The target is the IrrE N-terminal-like domain-containing protein from Listeria.

Target sequence: MWVKKEVADLINKHGTNEPVELCDILGILLISWDMHEDMNGIYKYLRRNKLIYYNNRLPEHRVRFVIAHELAHAILHPNSNAAYLRNTSWTMLSKAEKQAHEFATYLLIHGINRSDYETKKNLLRAIGIPMEMERFI

Starting nanobody, numbered sequentially along its chain: QVQLQESGGGLVQAGGSLRLSCAASGSITGFRQMGWYRQAPGKQREFVAISGQRNTVYAGSVKGRFTISRDNAKNTVYLQMNSLEPEDTAVYYCNVNIRGQQYWGQGTQVTVSA

The two are predicted to dock like this:
């Protein structure tokens, strides 16, 4: 799968699957920002700056996934702006948003043995990945 | 384990200056992002400034008055705050990214009187 390969190549190149560390390596600025409760994060490219804004109201266990989702835009869609909205149904998501969800899921589960978890839900909960991402595992 | 200690806050008259420091302790190497945020009473914490590897971004409300700088040898980030206004009154927090983790300081109070 194309997105899965991009994630694997990124991890192999930089030696980490941590979204915050990848942002540091790649020069992507992470900014905590007060947003409407319906927004999770935003990726912006502005005058040579790649910026990830994440909602300062996010539950702590969700922050890592939101950053990974926006990092996907920096890697896969670097010249476009994108917003990650809360509670958008799968059928209403753009192709780019679906790819970002896929990217973030593969990035965060990299190297995890699925047999260490009794259920897929337990794995997703432990890693902080939204239940809707079960489709990728 | 990383610990962050902010200092340099206090009470200052409008038009005055303060310099905030945030020192990170522990074994810290490599590239990291360091930044400042603030929270006024009854408001959400807001972005002030961030220093990355090769770029710096300021909130519009402080651009031209505040300067972020860093001393990588001392693992310290600074915020020089000039031309302070009562609206700058807040608890100021540093935020540092180290080895894939984000760390937040305890905060230092800045109070600007008219």

All structures and outcomes here come from computation, and none has been measured in an experiment.

## Trial 1: position 53

Q: Is the variant with Q to R at position 53, in CDR2, worth synthesizing for tighter binding?

A: Yes, it is predicted to bind better. Q53 only grazes target D24 and I25, whereas R53 hydrogen-bonds to the D24 backbone. A long, positive side chain plausibly suits this acidic area. Binder N97 also gains a hydrogen bond to target Y54, although binder K63 comes near the like-charged target R47. This variant becomes the parent sequence.

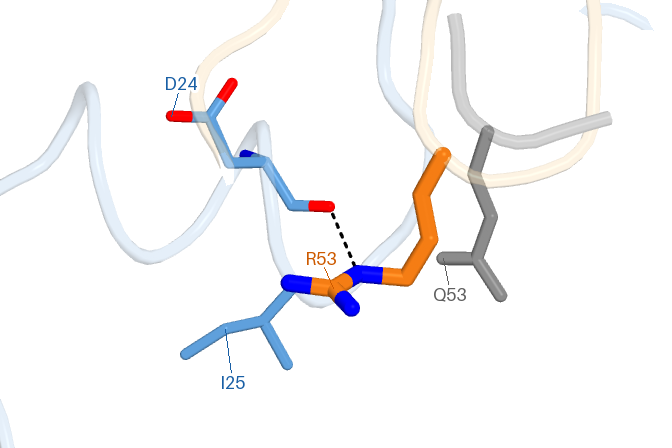
Q to R at position 53, with the old side chain in gray, the new one in orange and target D24 and I25 in blue. Each close-up shows one of several predicted models, with close polar atoms joined by dashes; some don't hold up in repeat predictions, and the text doesn't count them.

## Trial 2: position 100

Q: Would G to K at position 100, in CDR3, disrupt binding to the target?

A: Yes, predicted binding is badly disrupted. The glycine makes little contact, and the lysine adds a salt bridge to target E18. However, binder Q33 loses hydrogen bonds to target D24 and the I28 backbone, and binder N97 loses its bond to target Y54. These losses appear to outweigh the new charge pair.

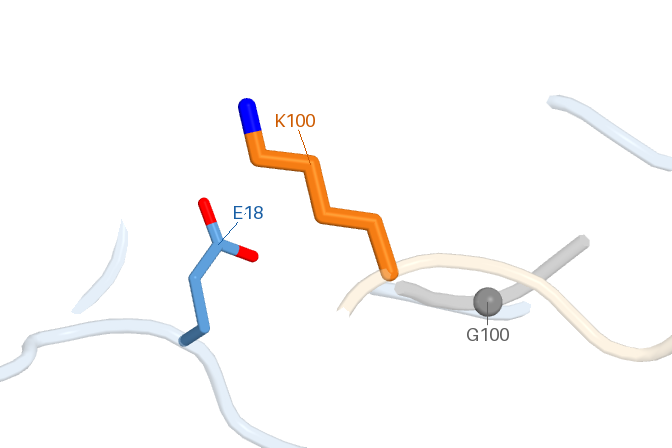
G to K at position 100 beside target E18, with the old binder laid onto the new pose.

## Trial 3: position 33

Q: Would Q to N at position 33, in CDR1, be considered an affinity-maturing substitution?

A: No, it sharply erodes predicted affinity. Q33 hydrogen-bonds to target D24 and the backbones of I28 and L30, and rests against L29 and L30. Asparagine keeps the D24 and I28 bonds but loses the rest, and binder N55 loses its bond to the target G27 backbone. The same amide on a shorter side chain apparently cannot span this site.

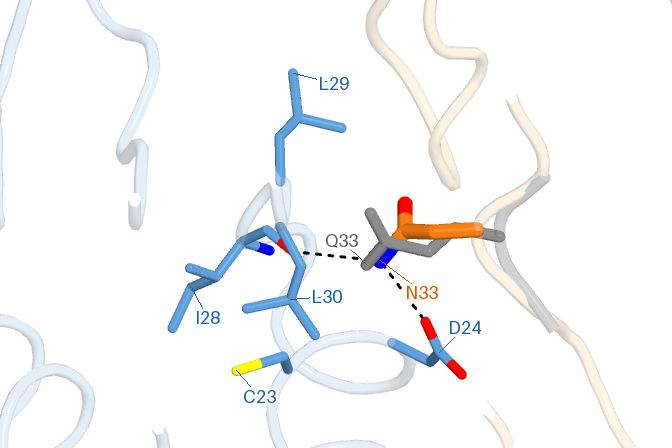
Q to N at position 33, with target D24, I28, L29 and L30.

## Trial 4: positions 33 and 55

Q: Do Q to I at position 33 and N to K at position 55 give better affinity than the parent sequence has?

A: No, predicted affinity is far poorer, and no reliable bound arrangement emerges. Isoleucine cannot make the side-chain hydrogen bonds of Q33, while lysine replaces a CDR2 asparagine that bonds to target N49 and the G27 backbone. Either substitution, or both, could be responsible.

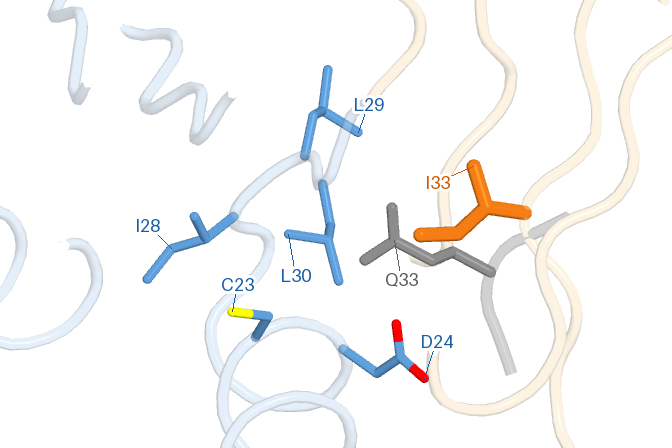
Q to I at position 33, with target D24, I28, L29 and L30.

## Trial 5: position 32

Q: Is the variant with R to N at position 32, in CDR1, worth making for tighter binding?

A: No, it is expected to bind far worse. R32 forms salt bridges with target E21 and D24, while the short, neutral asparagine scarcely reaches D24. Binder Q33 and R53 also lose hydrogen bonds, suggesting that R32 helps hold its neighbors against this acidic helix.

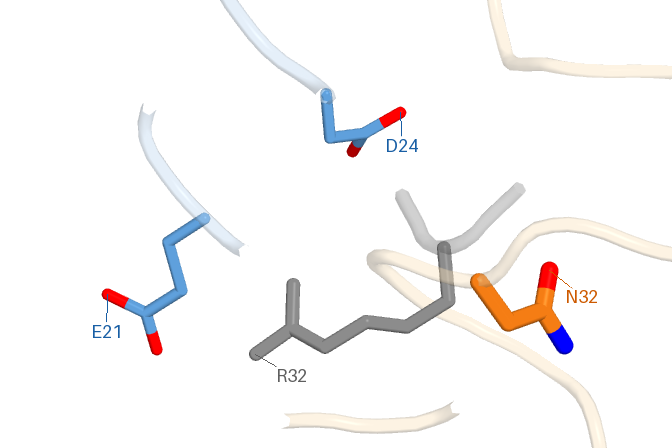
R to N at position 32, with target E21 and D24.

## Trial 6: positions 53 and 100

Q: Would R to N at position 53 together with G to V at position 100 disrupt binding?

A: Yes, modelled binding is much weaker. N53 touches target D24 but lacks the arginine's hydrogen bond to its backbone, and V100 gains contact with target R64. Binder Q33 and N97 lose the same hydrogen bonds as in trial 2. The share of each substitution cannot be separated.

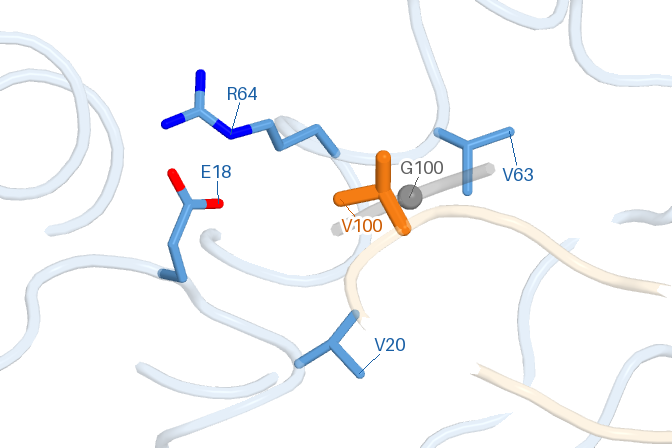
G to V at position 100, with target E18, V20, V63 and R64.

## Trial 7: position 97

Q: Would N to S at position 97, in CDR3, count as affinity maturation?

A: No, predicted affinity stays about flat. N97 lies against target V20 and hydrogen-bonds to Y54, and the smaller serine only brushes them. Binder R99 gains a salt bridge to target E18, which may compensate. The parent sequence keeps N97.

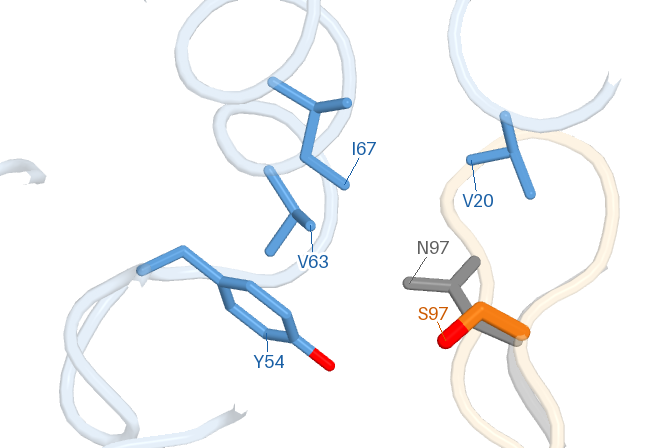
N to S at position 97, with target V20, Y54, V63 and I67.

## Trial 8: position 99

Q: Does R to L at position 99, in CDR3, give better affinity than the parent sequence has?

A: No, computed affinity is far poorer. R99 contacts target E18 and forms a salt bridge with E21. Leucine sits against E21 but cannot pair with its charge, and binder Q33 loses a hydrogen bond to target D24. A new salt bridge from binder R53 to D24 seems insufficient to make up for this.

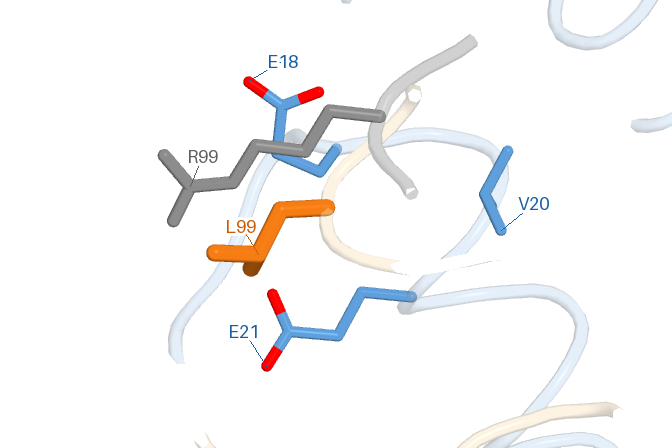
R to L at position 99, with target E18, V20 and E21.

## Trial 9: position 55

Q: Is the variant with N to I at position 55 worth synthesizing for tighter binding?

A: No, it is predicted to bind much worse. Isoleucine still touches target L29 and N49, but its nonpolar side chain cannot reproduce the hydrogen bonds to N49 and the G27 backbone. The nanobody shifts on the target, and binder Q33 and R53 lose hydrogen bonds too. N55 probably helps position CDR2.

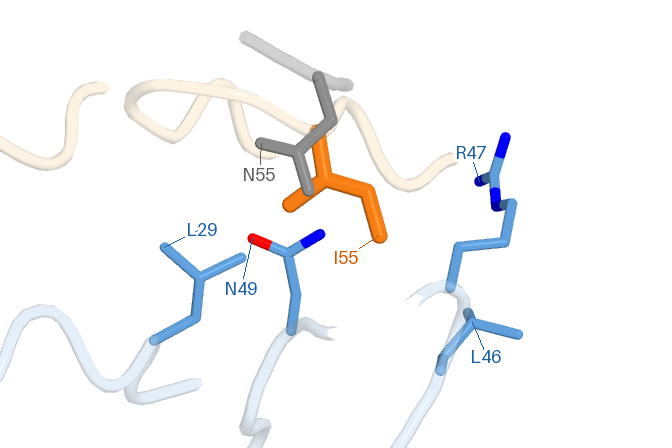
N to I at position 55 near target L29, R47 and N49, with the old binder laid onto the new pose.

## Trial 10: position 33

Q: Would Q to E at position 33 disrupt binding to the target?

A: Yes, predicted binding is severely disrupted, and the nanobody cannot be placed with confidence. Glutamate matches glutamine in size but lacks its hydrogen-bond donor. It would also bring a negative charge beside target D24, so lost bonds and repulsion are both plausible causes.

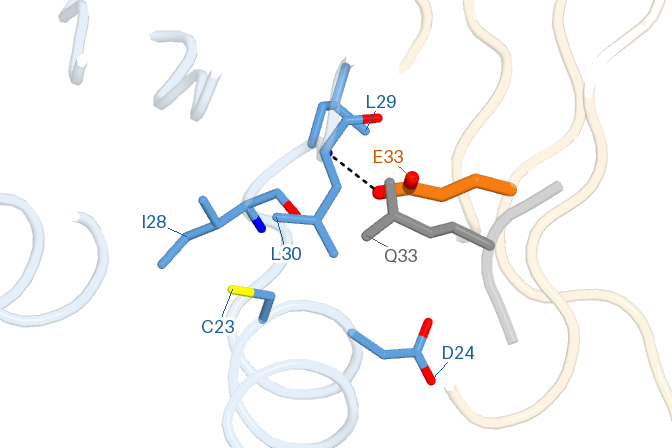
Q to E at position 33, with target D24, I28, L29 and L30.

## Trial 11: positions 32 and 53

Q: Would R to V at position 32 with R to N at position 53 be considered affinity-maturing?

A: No, the pair greatly erodes computed affinity. Both new residues only skim target D24, so the salt bridges to E21 and D24 and the hydrogen bond to the D24 backbone disappear. Binder Q33 loses part of its hold as well. Removing positive charge opposite an acidic helix is a likely cause, though neither substitution is isolated.

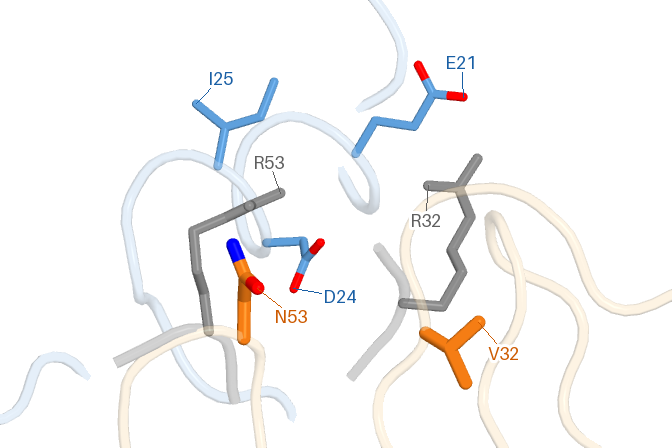
R to V at position 32 and R to N at position 53, with target E21, D24 and I25.

## Trial 12: position 50

Q: Does I to Y at position 50, in CDR2, improve on the affinity of the parent sequence?

A: No, predicted affinity is far poorer. I50 makes a hydrophobic contact with target L29, and with tyrosine there is no dependable model of the complex. The larger ring may not fit against this target strand, but there are no contacts to confirm that.

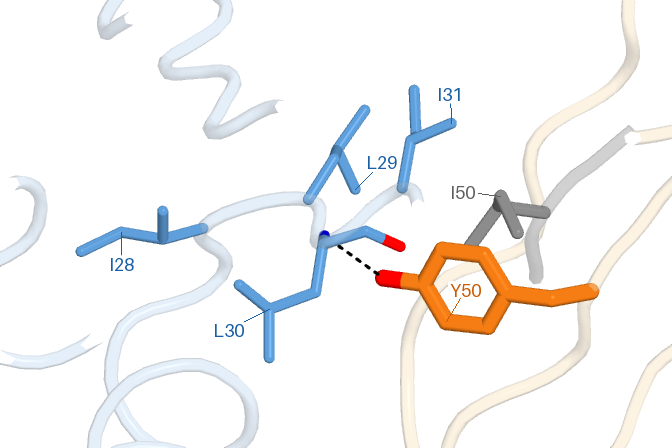
I to Y at position 50, with target I28, L29, L30 and I31.

## Trial 13: position 57

Q: Is the variant with V to I at position 57, in CDR2, worth making for tighter binding?

A: No, it is expected to bind far worse. V57 rests on target L29 and L51, while isoleucine rests on L29 and I31. Binder Q33 loses its packing against target L29 and hydrogen bonds to D24 and the I28 backbone. Even a little extra bulk here may unsettle CDR1.

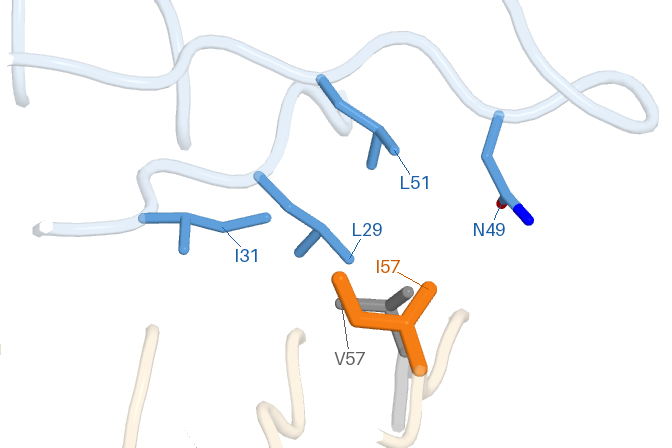
V to I at position 57, with target L29, I31, N49 and L51.

## Trial 14: positions 56 and 102

Q: Would T to A at position 56 together with Q to E at position 102 disrupt binding?

A: No, the pair enhances predicted binding. In CDR3, E102 keeps the glutamine's hydrogen bond and packing with target Y54 and adds a hydrogen bond to target S32. Position 56, in CDR2, has little contact before or after. A carboxylate accepting bonds from hydroxyl groups is a plausible explanation, but neither substitution is tested alone. Both are carried into the new parent sequence.

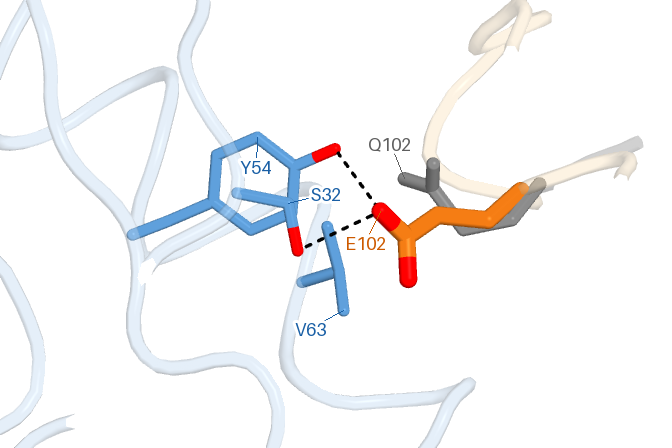
Q to E at position 102, with target S32, Y54 and V63.

## Trial 15: position 100

Q: Would G to Y at position 100 be considered an affinity-maturing substitution?

A: No, it strongly erodes predicted affinity. Unlike glycine, tyrosine lies against target V20, V63, R64 and I67 and hydrogen-bonds to E18 and the V20 backbone. Yet binder Q33 loses a hydrogen bond to target D24, and binder R53 trades its bond to the D24 backbone for a salt bridge. As with lysine and possibly valine, filling this space seems to disturb more valuable contacts.

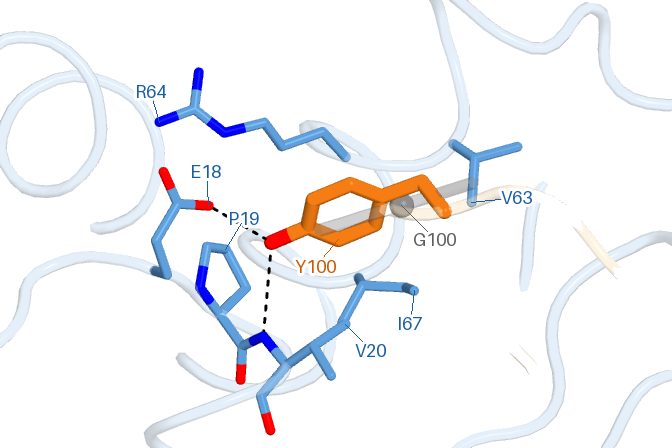
G to Y at position 100, with target E18, V20, V63, R64 and I67.

## Trial 16: positions 57 and 97

Q: Do V to G at position 57 and N to L at position 97 give better affinity than the parent sequence has?

A: No, predicted affinity is about equal. Glycine gives up the valine's packing against target L29 and N49, while L97 replaces a hydrogen bond to target Y54 with nonpolar contact to V20 and Y54. Binder R99 moves its salt bridge from target E21 to E18. The effects may be small or may cancel, and neither substitution is kept.

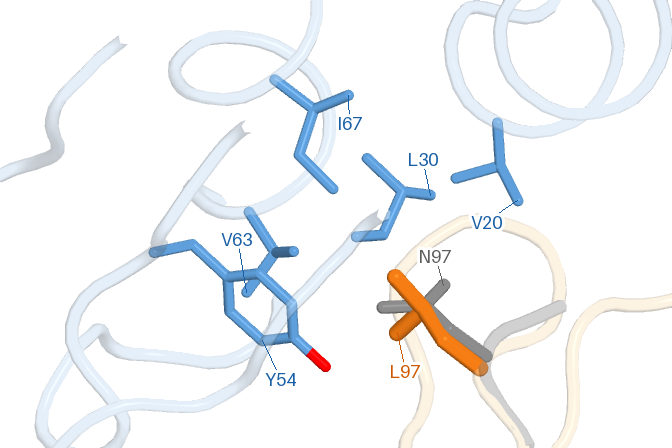
N to L at position 97, with target V20, L30, Y54, V63 and I67.

## The resulting design

The best design carries Q to R at position 53, T to A at position 56 and Q to E at position 102. It is predicted to bind far better than the starting nanobody, with a confidently modelled interface.

Final sequence: QVQLQESGGGLVQAGGSLRLSCAASGSITGFRQMGWYRQAPGKQREFVAISGRRNAVYAGSVKGRFTISRDNAKNTVYLQMNSLEPEDTAVYYCNVNIRGQEYWGQGTQVTVSA

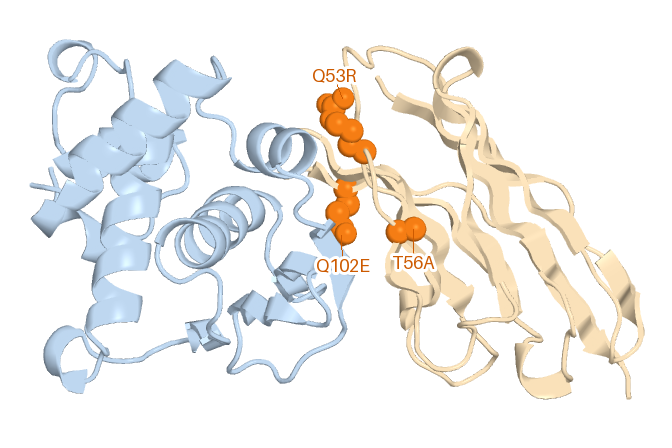
The whole final complex, with the target in pale blue, the binder in pale orange and the side chains that differ from the start as orange spheres.

## What this target wants from a binder

The predictions favor glutamine at binder position 33, where a neutral amide of this length links target D24 to the backbone of I28 and L30. Many of the poorer variants lose its side-chain bond to D24, even when the substitution lies elsewhere. They also favor arginines at binder positions 32, 53 and 99, facing the target's acidic E18, E21 and D24, and asparagine at 55 for its hydrogen bonds. Glutamate at 102, introduced along with alanine at 56, appears to suit target S32 and Y54.

Modest hydrophobic side chains at binder positions 50 and 57 cover target L29. Framework Y37 and F47 contact target I31 through W33, though neither is varied. Binder position 97 seems tolerant, while position 100 does best as glycine.

The predictions argue against removing the arginines, replacing the amides at 33 and 55, or adding bulk at 50, 57 or 100. New contacts do not appear to pay when they loosen the hold of binder Q33.